# Mutations in a minibinder against very short patch repair endonuclease

The target is bacterial very short patch repair endonuclease.

Target sequence: MVDRLTPEQRHKNMQRIRNKDSDIELLLRKELWRRGLHYRKNVKHIVGCPDIAFKGLKIAVFCDSEFWHGYDWLNRKDDFKTNREFWIAKIERNMIRDQEVNELLISNGWYVLRFWGKQIKQDVSYCADMIEQAVEERRRCYIKQ

Starting binder sequence: MSKEEKKKEIIERIKRLFEELKQLFQQFKTGMRIAKRHGYSLKKALEMNLQLIQQIFNAIKSIFKLLIELKKLN

All structures and effects described here are computed predictions of the binding interface, not measurements.

## Q27E and K44Y

Q27, in the binder's first helix, lies against target Y111 and L113 and hydrogen-bonds to the backbone of V112. K44, in the second helix, only grazes target Q122. The double mutant is predicted to impair binding severely, and the starting design remains the reference.

The mutant cannot be placed reliably on the target, so its contacts are unknown. Glutamate lacks glutamine's hydrogen-bond donor and may carry charge into a sheltered site, but the tyrosine could also be responsible.

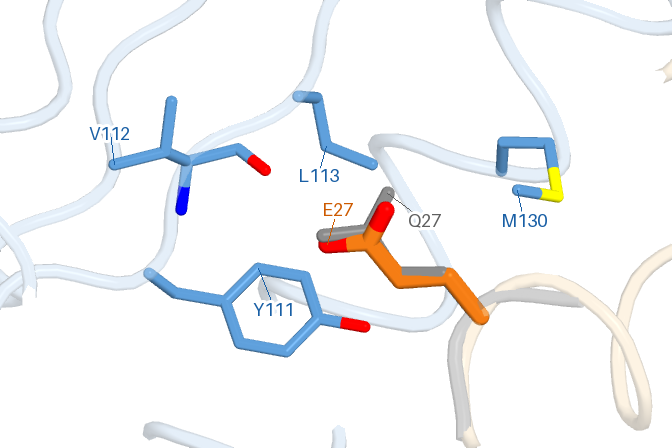
Q27E, laid onto the earlier pose near target Y111, V112 and L113, with the old side chain gray, the new one orange and target residues blue. The close-ups each come from a single predicted structure, whose polar contacts are dashed; the discussion ignores those that don't recur across predictions.

## Q51Y

Q51, in the binder's second helix, rests on the target strand R114, F115 and W116, hydrogen-bonding to the backbone of the last two and to D64. Tyrosine here is predicted to improve binding, and this mutant becomes the reference.

Y51 gives up the backbone bonds but still covers the strand, and it now both hydrogen-bonds to D64 and presses against it. A broad ring with a polar tip probably fills the site better than glutamine.

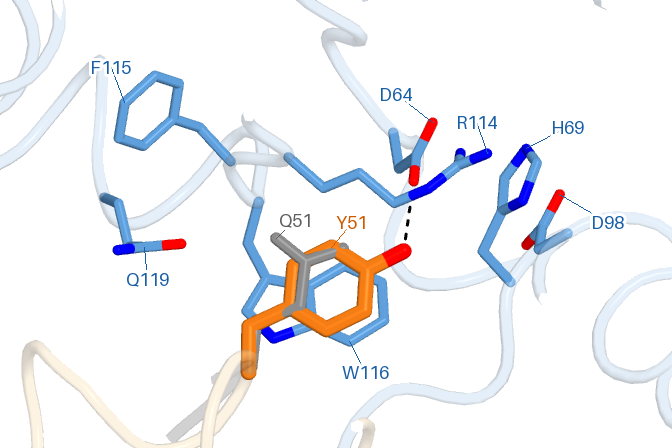
Q51Y beside target D64, R114, F115 and W116.

## E20Q and Y51R

Binder E20, in the first helix, hydrogen-bonds to target N102 and contacts I106, close to the like charge of E103. Binder Y51 spans target D64 and R114 to W116. The modelled interface is about as good with both mutations, and the reference stands.

Q20 keeps the contacts without the charge. R51 covers the same residues as tyrosine and forms salt bridges with target D64 and D98, though it approaches the positive R114. Attraction and repulsion may roughly cancel.

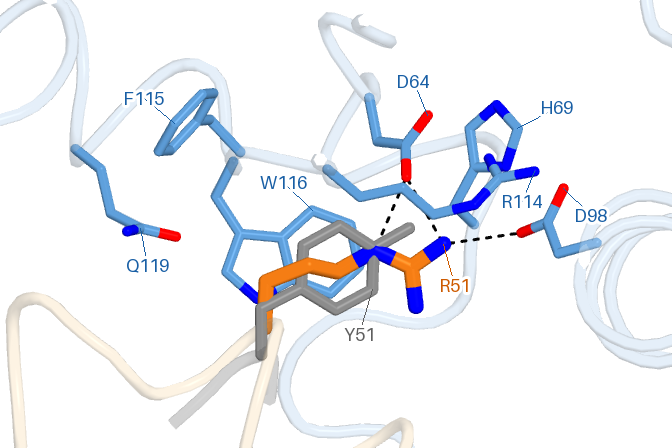
Y51R among target D64, D98, R114 and W116.

## I34V and Y51T

Both mutations shorten a binder side chain: I34, which sits against target Y126, D129 and M130 from the first helix, and Y51, which reaches D64 across the strand. The modelled interface deteriorates, so neither is kept.

V34 retains all its partners, whereas T51 touches only target W116, with a hydrogen bond. Some first-helix contacts with target Q99, N102 and E103 also disappear. The short reach of threonine is the likelier cause.

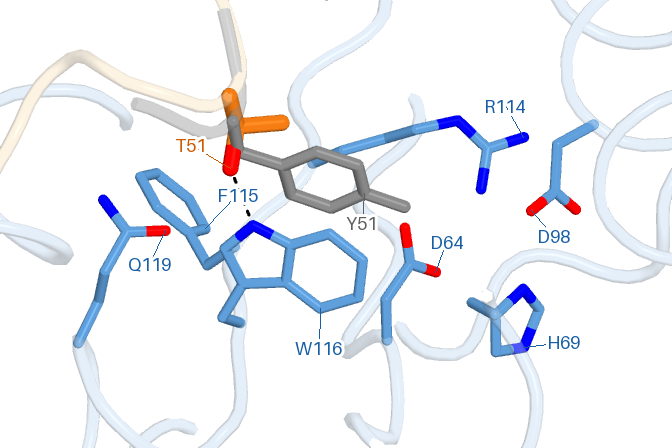
Y51T near target D64, R114, F115 and W116.

## Y51S and Q54A

This mutant replaces the binder's Y51, with its contacts to target D64 and the strand, and nearby Q54, which brushes target H69, G70, D72, M95 and W116. The pair is predicted to be very harmful and is discarded.

S51 meets only W116, A54 has no lasting partner, and binder L17 and N58 lose hold of target Q99. Two small side chains on neighbouring helical turns probably leave this region underfilled.

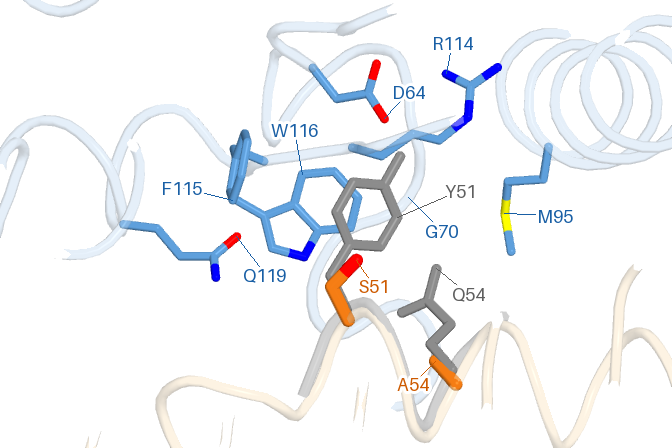
Y51S and Q54A near target D64, G70, M95 and W116.

## T30I and L50Q

Binder T30, in the first helix, leans on target Q133, while L50, in the second, has no consistent target contact. Together the mutations are predicted to be helpful, and both join Y51 in the new reference.

I30 still meets Q133, now with a larger, nonpolar surface. Q50 contacts target Y71 and hydrogen-bonds to W116, and binder Q54 gains bonds to the backbone of target G70 and D72. This new attachment to a target loop is a plausible source of the gain, though neither mutation is tested alone.

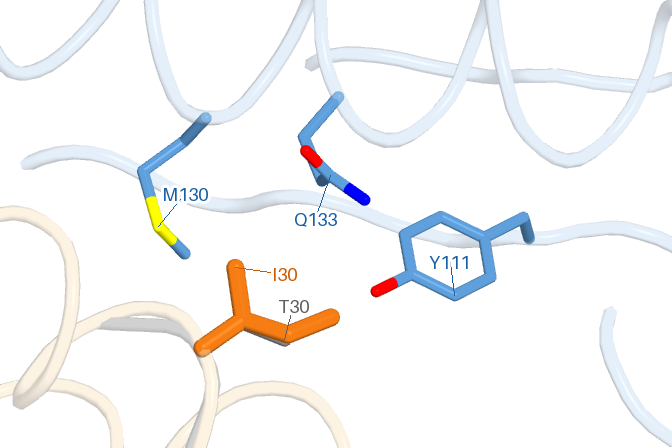
T30I beside target Y111, M130 and Q133.

## Y51H

Histidine replaces the binder tyrosine that covers target R114 to W116 and bonds to D64. Predicted binding is essentially unchanged, and tyrosine stays.

H51 lies on the same strand and still hydrogen-bonds to D64, though it no longer presses against it. A smaller ring seems sufficient when it has a polar group.

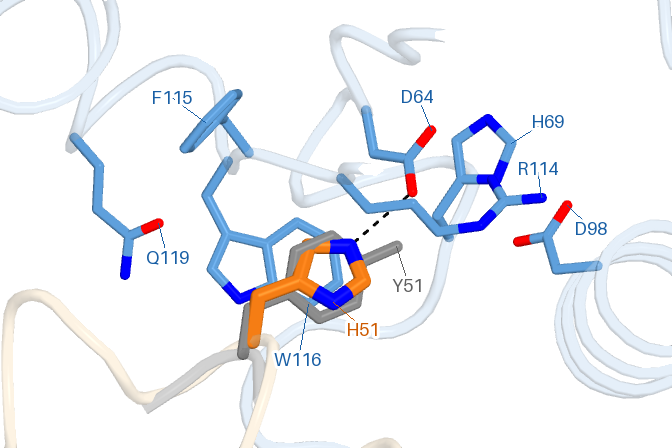
Y51H beside target D64, R114, F115 and W116.

## Q23N and Y51F

Binder Q23, in the first helix, touches target I106 and Y111 and hydrogen-bonds to the backbone of W110 and V112. Binder Y51 offers its hydroxyl to target D64. Shortening the first and removing the hydroxyl from the second is predicted to impair binding, and the reference is retained.

Both new residues keep their packing but lose their hydrogen bonds. Asparagine is apparently too short to reach the backbone, and phenylalanine has no donor for D64. Either loss could account for the result.

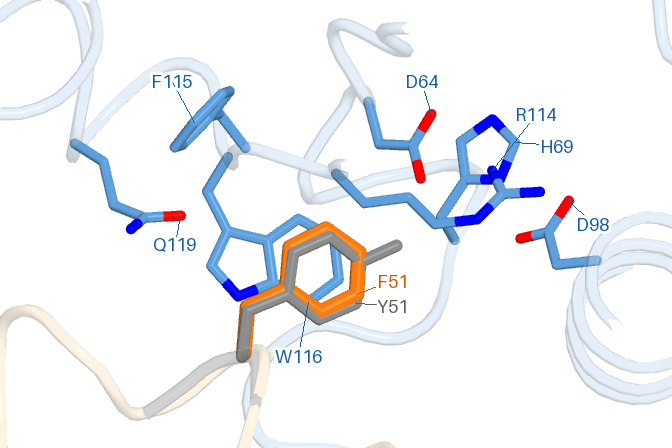
Y51F near target D64, R114, F115 and W116.

## Q27M and Q54Y

Both binder glutamines hydrogen-bond to target backbone, Q27 at V112 and Q54 at G70 and D72. With methionine and tyrosine in their places, the modelled interface deteriorates, and the mutant is set aside.

M27 fits against target Y111, V112 and L113 without the hydrogen bond, and Y54 merely skims M95. The salt bridge from binder R16 to target E103 also goes. Added hydrophobic surface seems a poor substitute for amides that pair with exposed backbone.

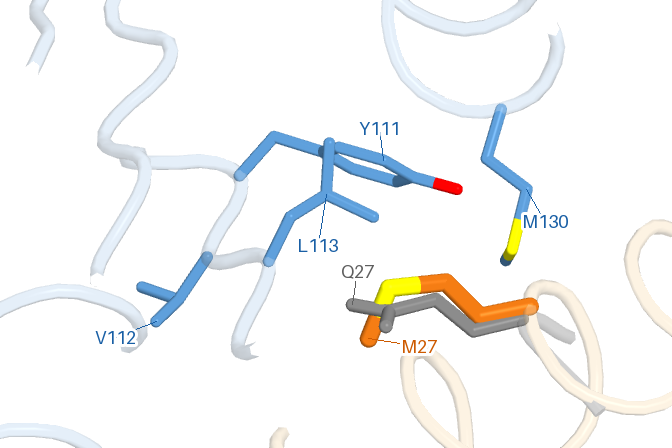
Q27M against target Y111, V112 and L113.

## E19D and I34V

Binder E19, in the first helix, makes glancing contact with target I106 and S107, and I34 rests on Y126, D129 and M130. Shortening both is predicted to be harmless but brings no gain, so the reference holds.

D19 remains peripheral, V34 keeps its partners, and binder I30 now also touches target M130. This tolerance of valine supports the inference that threonine caused the decline with I34V and Y51T.

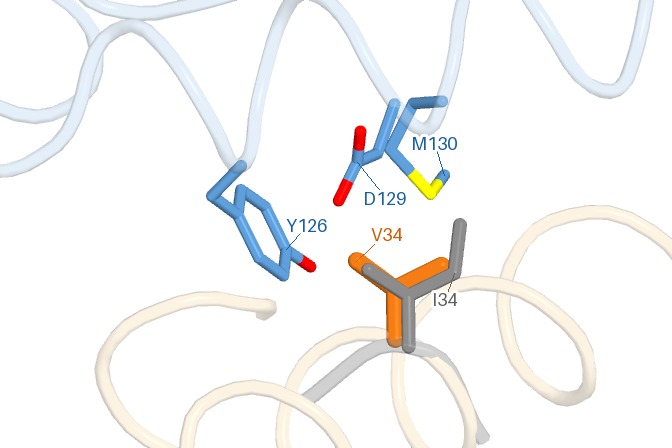
I34V against target Y126, D129 and M130.

## E19W

Tryptophan replaces binder E19, at the fringe of target I106 and S107. The modelled interface neither improves nor deteriorates appreciably, and the mutation is not adopted.

W19 settles against S107 alone. This edge position probably offers no pocket to reward a large ring.

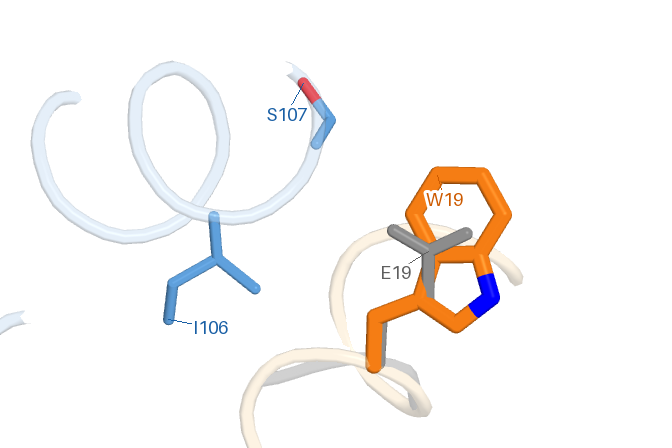
E19W beside target I106 and S107.

## E20V and N58L

Binder E20 hydrogen-bonds to target N102 and touches I106, while N58, in the second helix, has a backbone hydrogen bond with target Q99. Making both nonpolar is predicted to have little effect on binding, and the reference is unchanged.

V20 contacts target E103 and I106, L58 lies against Q99, and binder A59 takes over the backbone bond. New packing and relief of charge repulsion may offset the lost bond to N102.

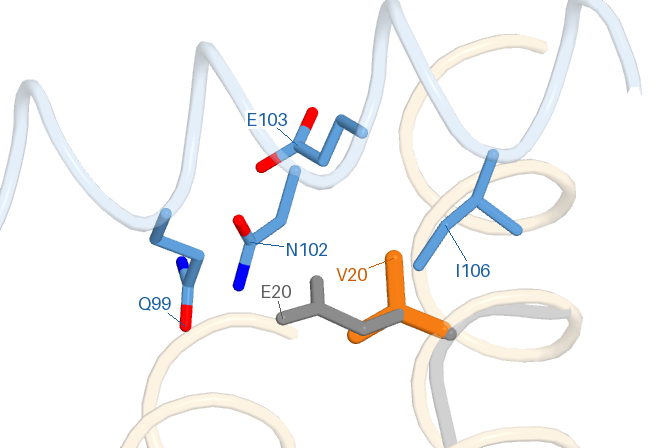
E20V near target N102, E103 and I106.

## Q27H and Y51F

Binder Q27 contacts target Y111, L113 and the V112 backbone, and Y51 hydrogen-bonds to target D64. This combination is predicted to be harmful and is not carried forward.

H27 preserves the backbone bond and the L113 contact but leaves Y111, while binder Q26 gains bonds to target Y111 and E137. F51 again packs without bonding to D64. Both phenylalanine mutants decline, which suggests that the hydroxyl matters, although each carries a second mutation.

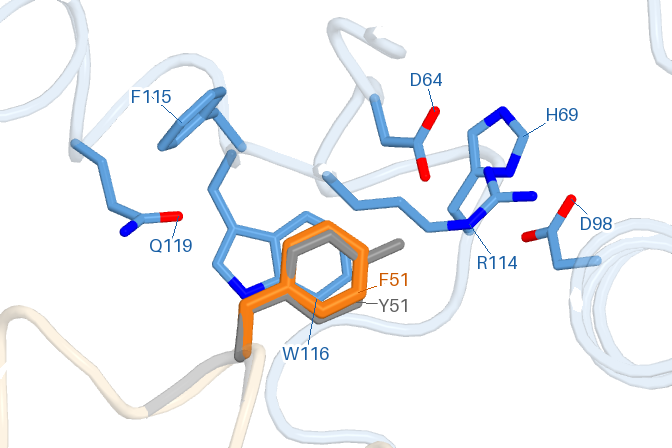
Y51F, from the mutant with Q27H, beside target D64, R114 and W116.

## I30D

Aspartate replaces binder I30, which rests against target Q133. The modelled interface deteriorates sharply, and isoleucine is retained.

The binder adopts a different pose, with D30 in faint contact with target W73 and L74. The original site accepts threonine or isoleucine, so the likely problem is a charge close to the nonpolar M130 and acidic D129 of the target.

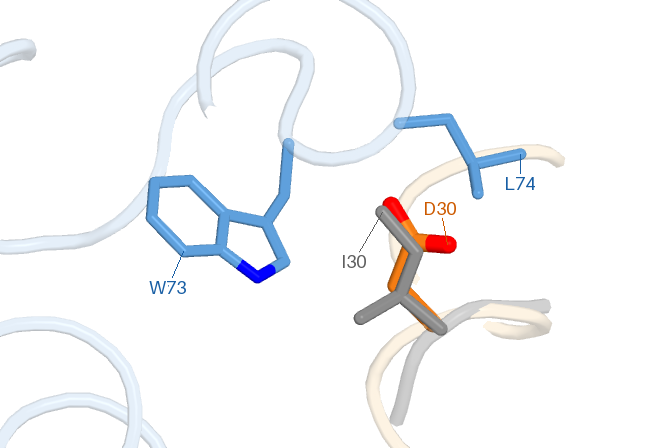
I30D near target W73 and L74, with the old binder laid onto the new pose.

## N58S

Binder N58 engages target Q99 through a backbone hydrogen bond. Serine is predicted to leave binding much as it is, so asparagine stays.

S58 keeps that bond and adds another to Q99 through its hydroxyl. An exposed hydrogen bond competes with water and may be worth little.

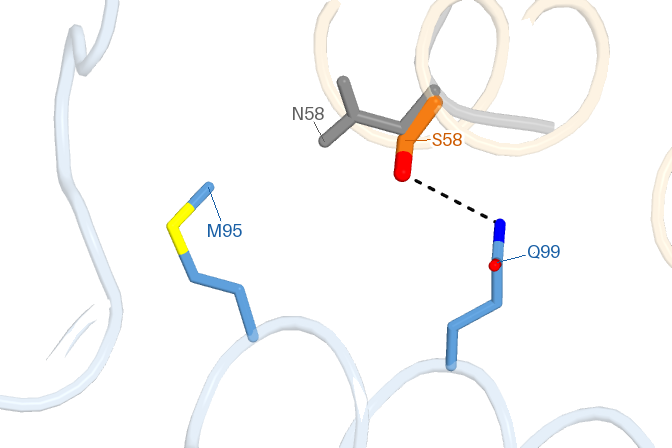
N58S beside target M95 and Q99.

## E20N and Y51E

Binder E20 bonds to target N102 and touches I106, and Y51 bonds to target D64 while covering the strand. The two mutations are predicted to impair binding, and the reference stands.

N20 keeps only I106. E51 hydrogen-bonds to the backbone of target F115 and W116 but sets a negative charge beside D64, and binder Q54 and N58 each lose a bond. Since the mutant with V20 tolerates losing N102, repulsion at position 51 is the more probable cause.

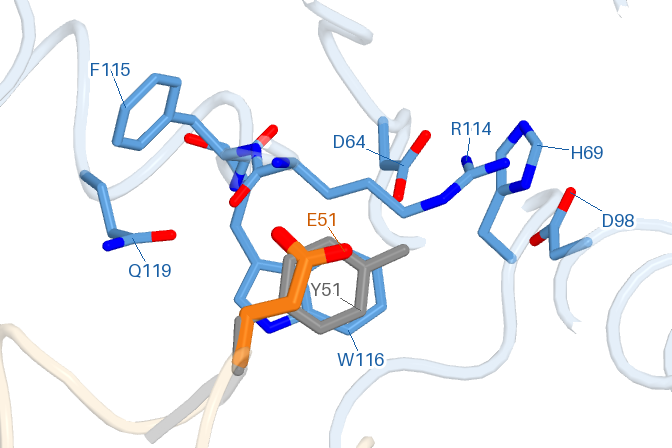
Y51E beside target D64, R114, F115 and W116.

## The design with T30I, L50Q and Q51Y

The best design carries these three mutations. Its modelled interface is confidently placed and much improved over the start.

Final binder sequence: MSKEEKKKEIIERIKRLFEELKQLFQQFKIGMRIAKRHGYSLKKALEMNQYLIQQIFNAIKSIFKLLIELKKLN

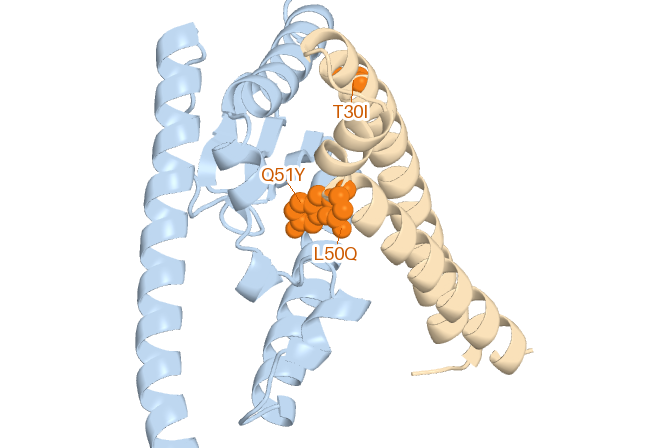
The final complex, with the target pale blue, the binder pale orange and the side chains that differ from the start as orange spheres.

## What the target wants from a binder

The predictions favor a binder that covers the target strand from Y111 to W116 and satisfies the polar groups along it. Binder position 51 does best with a large side chain that also bonds to target D64: tyrosine or histidine, and perhaps arginine. Glutamines at 23, 27 and 54 pair with target backbone, and Q50 engages Y71 and W116, though the evidence for all four comes from double mutants.

Isoleucine at 30 and isoleucine or valine at 34 suit the target helix running through Y126, M130 and Q133. Binder R13, R16, H38, M48 and N49 supply further modelled contacts but are untested. Positions 19, 20 and 58 tolerate varied side chains without predicted gain.

The predictions disfavor aspartate at 30 most clearly. They also argue against small, acidic or purely nonpolar residues at 51, and against replacing the glutamines that bond to target backbone.